# Changing a nanobody against a nuclear transport factor 2 family protein

The target is a nuclear transport factor 2 family protein from Rhizobiaceae, possibly a single domain of it.

Target sequence: MARARKIDPSLRESIDKADKFWQEGNKEWFELLTDDVVVYAVASAEPFEGRKAYEEYFGPRLTGGTRVAKPMTRDIQMLQDDNAVVAQTLQVKEDDVIANIRQSVIWRKVSADDGWKIQHLHTTIIGRPTAADAKGFAKAAPSGIRVLNEKIATISAVLGVAQ

Starting nanobody, numbered sequentially along the chain: QVQLVESGGGLVQAGGSLRLSCAASGFTVSTASMRWYRQAPGKEREWVAAITSDKGSTYYADSVKGRFTISRDNAKNTVYLQMNSLKPEDTAVYYCNVLVIKPGGGGEFYWGQGTQVTVSA

This is the structural model for those sequences.
């Protein structure tokens, strides 16, 4: 019976760096992407082809704001010794808005010296963003739907890990 | 027991300078992302500057780039914001903030109580 491939510890380290850099608004996030990365972002009709194009779009959106993310699920599958897919669901909290996202991430070990980098990133928002406070109420706001729609526009602009 | 205490605010004429301090306790400033935010009357709080954990890379909002410098002193467990060429538009309460990130990606913010900066024409 074939054994599942062991997860390379250096891949876990790179995933931890990605989580850290993204939440910190640290532009070293882009150093974890290949030069020819493809990014399918939620708010864009077209993918970003190449790190430069993606960084021009997301660089300003990465810095600033307050955001944290919690991995709700994270499944790592080694396809080869130097290729992996990470399928994950994250809960992102920005200011007083919570959004759930689903991501598929292809990691490639470029070389022993350069390490693991993201080759492909695809994000989908799951459902509509909600107020962070479960007691935030429609009664207090003139239109709960309108407030959530305004926050959807804001959170989509900031969810640049996938965008 | 994370605590942040800002100081160094005051009244200054346009073109002047101030240095804000953020004294931290309950954690080591070099291990966390430290940030400055500001809030002018009637406006939402906005990010101003950040210094990252470990390497201490620095980032700035466009409105302050070239005029403000964030730095830290690990021996004093303190983060600074040096503000030069101040403008009336810089008038705000300035807040220090720390992002603490747990293994596995979860993070949490902590805030100080703020220090007032007023820049007169």
């Amino acid at each position: 019976m074939a054994r599942a491939r062991k997860i390379d510890p250096s891949l876990r380290e790179s995933i931890d760096k990605a989580d850290k850099f993204w939440q910190e608004g640290n532009k070293e996030w882009f150093e974890l992407l290949t030069d020819d990365v493809v990014v399918y972002a939620v708010a864009s009709a077209e993918p970003f082809e190449g790190r430069k194009a993606y960084e021009e779009y997301f660089g300003p959106r990465l810095t600033g704001g307050t955001r944290v993310a919690k991995p709700m699920t994270r499944d790592i599958q080694m396809l080869q010794d130097d290729n992996a897919v990470v399928a994950q669901t994250l809960q992102v909290k920005e200011d007083d808005v919570i959004a759930n996202i689903r991501q598929s991430v292809i990691w490639r070990k470029v070389s022993a010296d350069d390490g693991w980098k993201i080759q492909h990133l695809h994000t989908t928002i799951i459902g509509r963003p909600t107020a962070a406070d479960a007691k935030g109420f429609a009664k207090a706001a003139p239109s709960g739907i309108r407030v959530l729609n305004e926050k959807i526009a804001t959170i989509s602009a900031v969810l640049g890990v996938a965008q | 027991q994370v605590q942040l205490v800002e100081s160094g605010g005051g009244l200054v004429q346009a073109g002047g300078s101030l240095r804000l301090s953020c004294a931290a306790s309950g954690f080591t400033v070099s291990t966390a992302s430290m940030r400055w935010y500001r809030q002018a009357p009637g406006k939402e709080r906005e990010w101003v500057a950040a210094i990252t954990s470990d390497k201490g890379s620095t980032y700035y909002a466009d409105s302050v780039k070239g005029r403000f410098t964030i730095s830290r002193d690990n021996a004093k467990n303190t983060v600074y914001l040096q503000m030069n060429s101040l403008k009336p538009e810089d008038t705000a309460v300035y807040y220090c903030n720390v992002l603490v990130i747990k293994p596995g990606g979860g993070g949490e913010f902590y805030w100080g109580q703020g220090t007032q900066v007023t820049v007169s024409a």

All structures and binding outcomes here are in silico predictions, not measurements.

Round 1. G106F performed on a par with the starting design in silico. In CDR3, Gly106 had only grazed the target's Gln23, Ala69 and Pro71, whereas phenylalanine packed against target Lys70. The added contact brought no net benefit, so the start remained the working design.

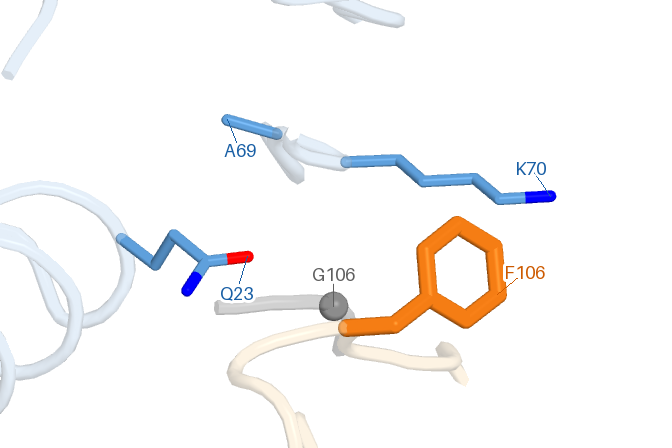
G106F near target Gln23, Ala69 and Lys70, with the old side chain gray, the new one orange and target residues blue. Here and below, any dashes link polar atoms that lie close in one sampled model; a bond that most other predictions lack is treated as absent in the text.

Round 2. D54S/I101D/G104E underperformed in silico and was dropped. Asp54 in CDR2 had formed a salt bridge with target Lys20, and Ile101 in CDR3 had packed against the same lysine, while Gly104 made little contact. The variant had no reliable pose. Removing both a countercharge and a nonpolar partner for Lys20 may have hurt, but the changes were not tested separately.

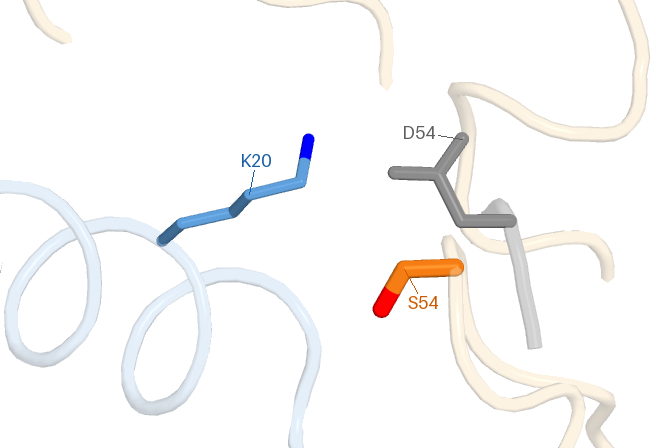
D54S beside target Lys20.

Round 3. S33Y also underperformed the working design in silico. Ser33 in CDR1 had rested against target Glu24, and with tyrosine the complex could not be modelled confidently. The ring was probably too bulky, and serine stayed.

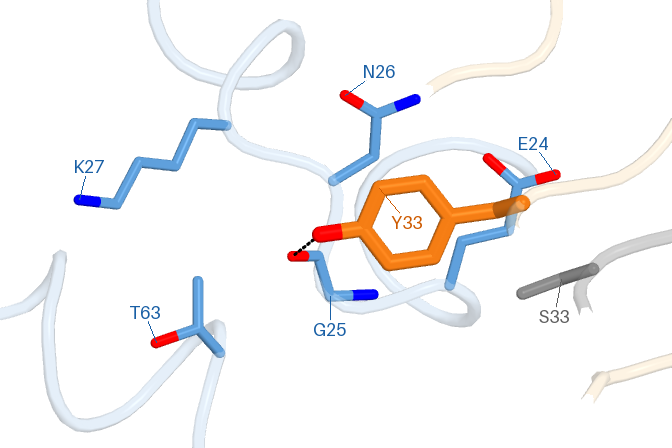
S33Y with target Glu24, Gly25, Asn26, Lys27 and Thr63.

Round 4. A32N/F109A outperformed the start in silico and became the working design. Position 32 in CDR1 made no steady contact before or after. Phe109 in CDR3 had covered target Thr66, Arg67 and Val68, while alanine just brushed Val68. The binder's Arg35 lost two hydrogen bonds, but its Ile101 gained packing on target Gln23, and its Gly107 formed a backbone-to-backbone hydrogen bond with target Ala69. Removing the ring may have let CDR3 settle closer, although Asn32 could also have contributed.

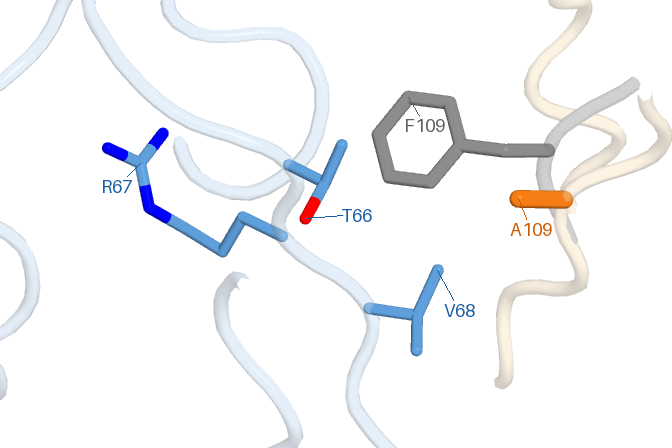
F109A beside target Thr66, Arg67 and Val68.

Round 5. With T52L/S53D/G104V, the nanobody underperformed badly in silico. In CDR2, Thr52 had packed on target Asn26 and Ser53 had hydrogen-bonded to target Lys20 and Glu24, while the Gly104 backbone had bonded to target Arg74. No dependable pose emerged, and the changes were discarded. Aspartate facing Glu24 could have been repelled, though either other change might share the blame.

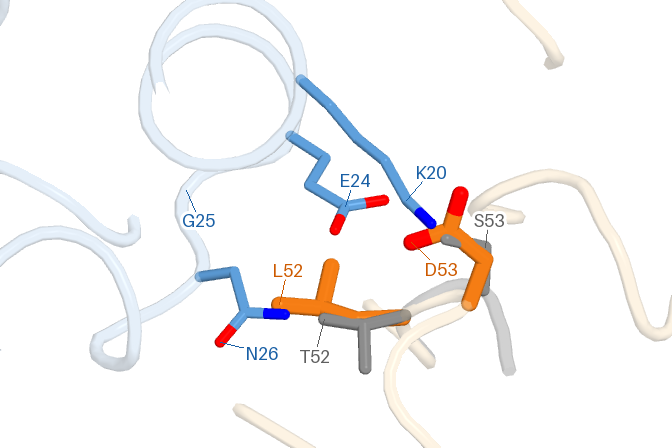
S53D and T52L laid onto the earlier pose, near target Lys20, Glu24, Gly25 and Asn26.

Round 6. R35N/S53T underperformed by a wide margin in silico and was not kept. Arg35 in CDR1 had only skimmed target Gln23 and Thr66 in the working design, whereas Ser53 bonded to Lys20 and Glu24. The variant's placement was uncertain. Threonine retains a hydroxyl, so its extra methyl may have crowded the site, or the arginine mattered more than its contacts suggested.

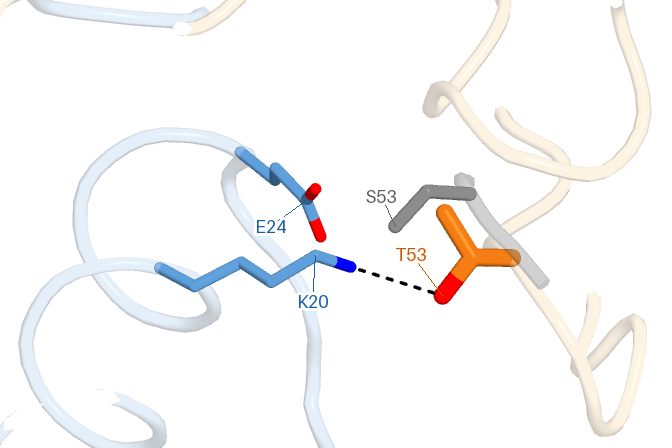
S53T beside target Lys20 and Glu24.

Round 7. L99A heavily underperformed the working design in silico. Leu99 in CDR3 had packed against target Gln23 and Glu24, and the alanine variant gave no trustworthy pose. In this background, leucine apparently supplied needed packing against the carbon portions of those polar residues, and it was retained.

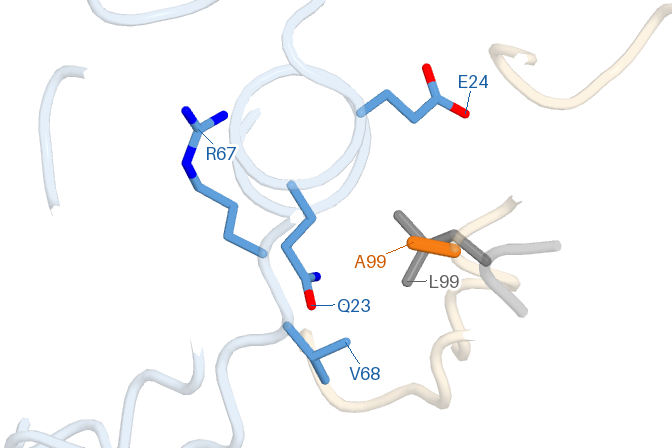
L99A with target Gln23, Glu24, Arg67 and Val68.

Round 8. S53A/G107D was rejected after it substantially underperformed in silico. Alanine removed the Ser53 hydroxyl that faced target Lys20 and Glu24. Aspartate added bulk and charge where the Gly107 backbone had bonded to target Gln23 and Ala69. Either could explain why no convincing pose was found.

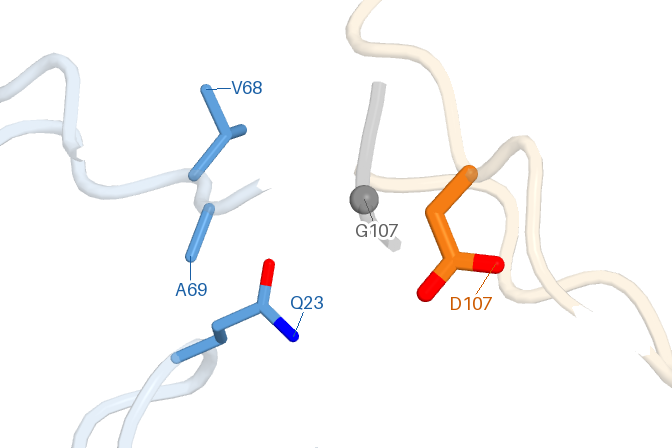
G107D laid onto the earlier pose, near target Gln23, Val68 and Ala69.

Round 9. In silico, S53Y/D54F/L99R underperformed severely, leaving the working design unchanged. Aromatic rings replaced the two small CDR2 partners of target Lys20, and a charged arginine replaced the leucine against target Gln23 and Glu24. The model could not place the variant with confidence. Crowding and lost polar bonds are plausible causes, but no single change can be blamed.

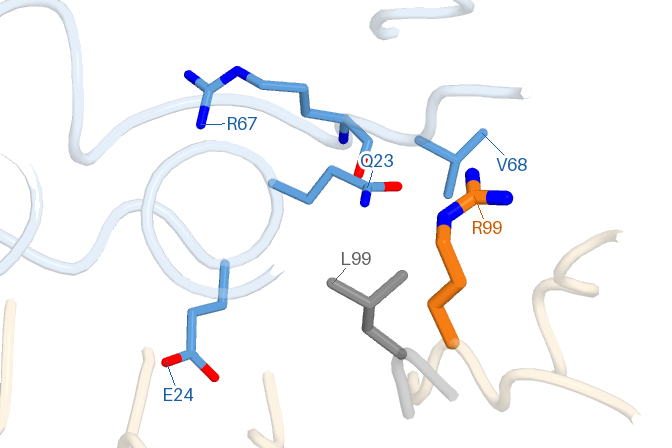
L99R laid onto the earlier pose, near target Gln23, Glu24, Arg67 and Val68.

Round 10. G107S greatly underperformed in silico, so glycine stayed. Gly107 had bonded through its backbone to target Gln23 and Ala69, yet even serine left no reliable pose. That close approach probably required either the absence of a side chain or a backbone shape that glycine adopts most easily.

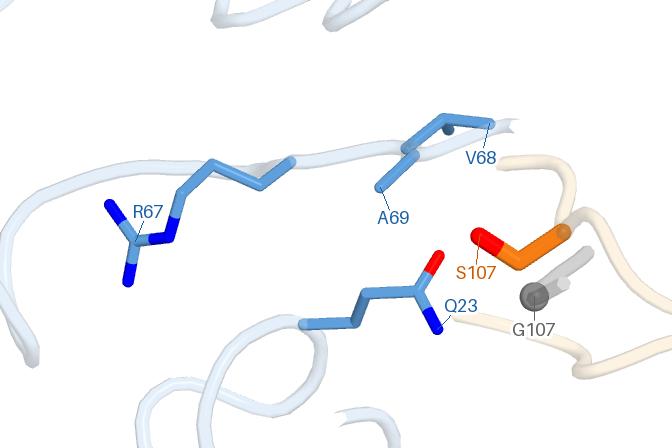
G107S with target Gln23, Arg67, Val68 and Ala69.

Round 11. S33Q/T52S/G105K underperformed markedly in silico and was set aside. Gln33 kept serine's packing on target Glu24 and added a bond to its backbone, but Ser52 largely lost threonine's contact with target Asn26. Lys105 gave up glycine's backbone bond to target Gln23 and only grazed Lys70 and Pro71. Elsewhere, the binder's Pro103 gained packing on target Asp16, while its Trp47 lost Thr63 and its Gly107 lost the bond to Ala69. The losses evidently outweighed the gains.

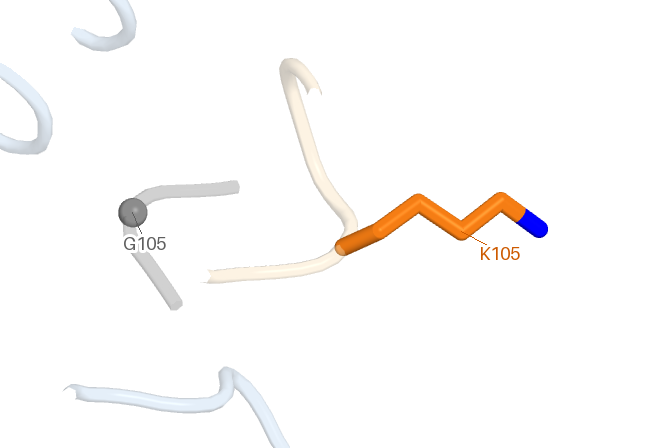
G105K with the old binder laid onto the new pose, where no target residue is close enough to be drawn.

Round 12. D54W underperformed the working design by a large margin in silico and was discarded. Tryptophan could not make Asp54's salt bridge to target Lys20, and the resulting pose was unreliable. Lost charge pairing, added bulk or both may have been responsible.

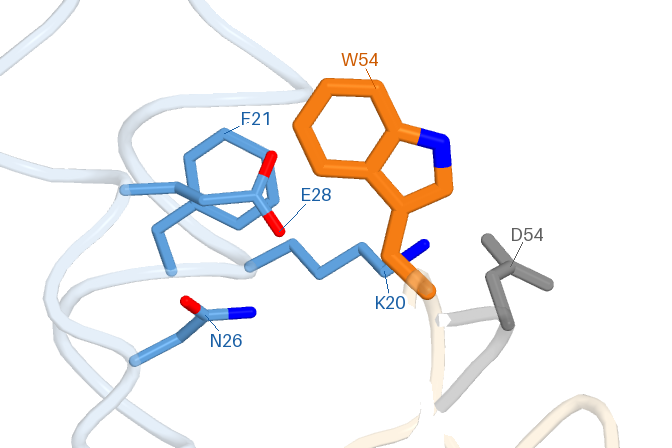
D54W laid onto the earlier pose, near target Lys20, Phe21, Asn26 and Glu28.

Round 13. G106V sharply underperformed in silico and was not carried forward. Gly106 had lightly touched target Gln23, Ala69, Lys70 and Pro71, and valine yielded no credible pose. Phenylalanine had been tolerated here in the starting design, so size alone is a poor explanation. Valine's branching next to the backbone may have strained the loop, or the loop may have become less accommodating after round 4.

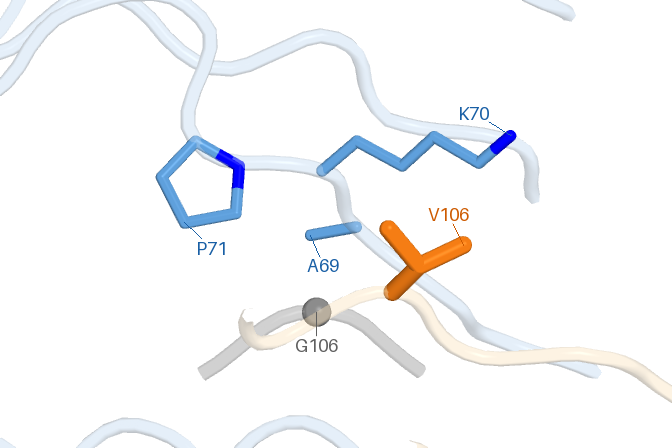
G106V laid onto the earlier pose, near target Ala69, Lys70 and Pro71.

Round 14. G105V outperformed the working design in silico and replaced it. Gly105's backbone bond to target Gln23 disappeared, and valine made only glancing contact with target Lys70 and Pro71. The binder's Asp54 also came close to the like-charged target Glu28. These contacts do not explain the gain, though valine may have restricted the glycine-rich loop to a useful shape.

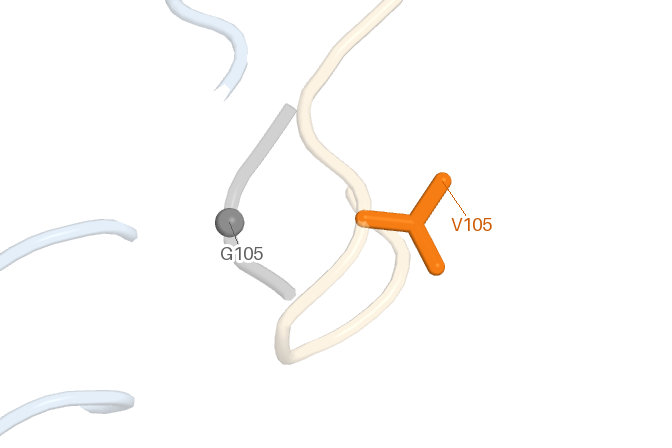
G105V with the old binder laid onto the new pose, where no target residue is close enough to be drawn.

Round 15. L99A/I101V/E108D outperformed the working design in silico, and all three CDR3 changes were adopted. Ala99 gave up most of leucine's packing on target Gln23 and Glu24, while Val101 preserved isoleucine's on Lys20 and Gln23. Glu108 had hardly reached the target, but Asp108 formed a salt bridge with Lys70 and both bonded to and packed on Ala138. The pose shifted: the binder's Thr31 and Ser33 gained hydrogen bonds to target Lys20 and Glu24, respectively, while framework Tyr37 lost its bonds to Thr66 and Trp47 its packing on Gly64. L99A had been costly in round 7, so the new context seems to have compensated for it.

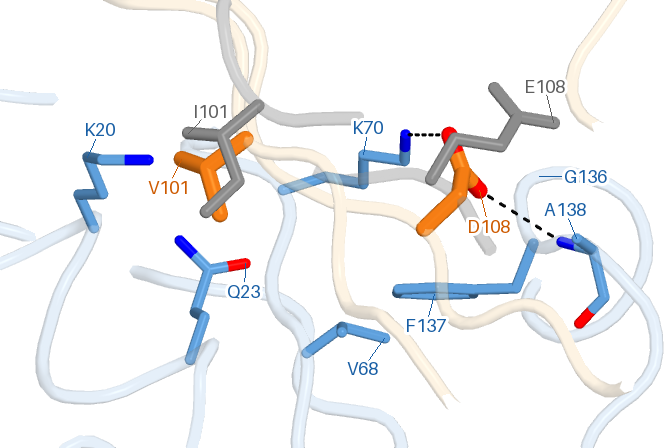
I101V and E108D with target Lys20, Gln23, Val68, Lys70 and Ala138.

Round 16. N97F outperformed the working design in silico and was kept. Asn97, at the base of CDR3, had scarcely touched target Thr66, whereas phenylalanine packed against it. The binder's Tyr37 also gained packing there, and its Arg35 bonded to the target's Gln23 backbone, although Asp108 lost Ala138 and Ala109 lost Thr66. Aromatic cover for the threonine's methyl group probably outweighed those losses.

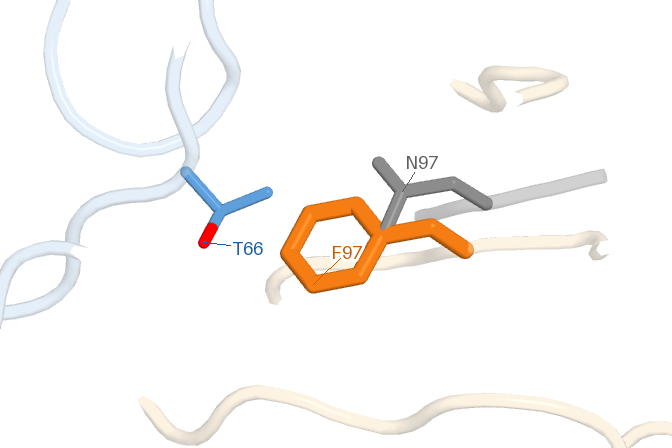
N97F beside target Thr66.

The best design carried A32N/N97F/L99A/I101V/G105V/E108D/F109A. It far outperformed the start in silico and had a confidently predicted interface.

Final sequence: QVQLVESGGGLVQAGGSLRLSCAASGFTVSTNSMRWYRQAPGKEREWVAAITSDKGSTYYADSVKGRFTISRDNAKNTVYLQMNSLKPEDTAVYYCFVAVVKPGVGGDAYWGQGTQVTVSA

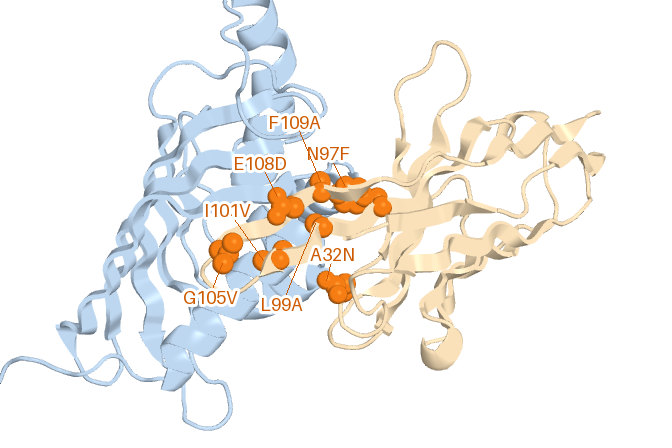
The final complex, with the target pale blue, the binder pale orange and side chains that differ from the start as orange spheres.

Around the target's Lys20, Gln23, Glu24 and Asn26, the predictions favor small hydroxyl-bearing residues, namely the binder's Ser33, Thr52 and Ser53, with modest nonpolar packing from Val101. The binder's Arg35 bonds to the target backbone, and its Lys55 meets the acidic Glu28 and Glu31. At target Thr66 they favor aromatic packing from Tyr37, Phe97 and Trp111. Along target Val68 to Lys70 they favor a close-lying CDR3, with glycine at 107 for backbone bonding, an acid at 108 opposite the lysine, alanine at 109 and, for less clear reasons, valine at 105.

The predictions argue against large rings at binder positions 33 and 54, valine at 106 and a side chain at 107. Replacing Ser53 also looks risky, although it was never changed alone. Shortening Leu99 was favored only alongside other CDR3 changes, so each of these preferences is best read within the design that produced it.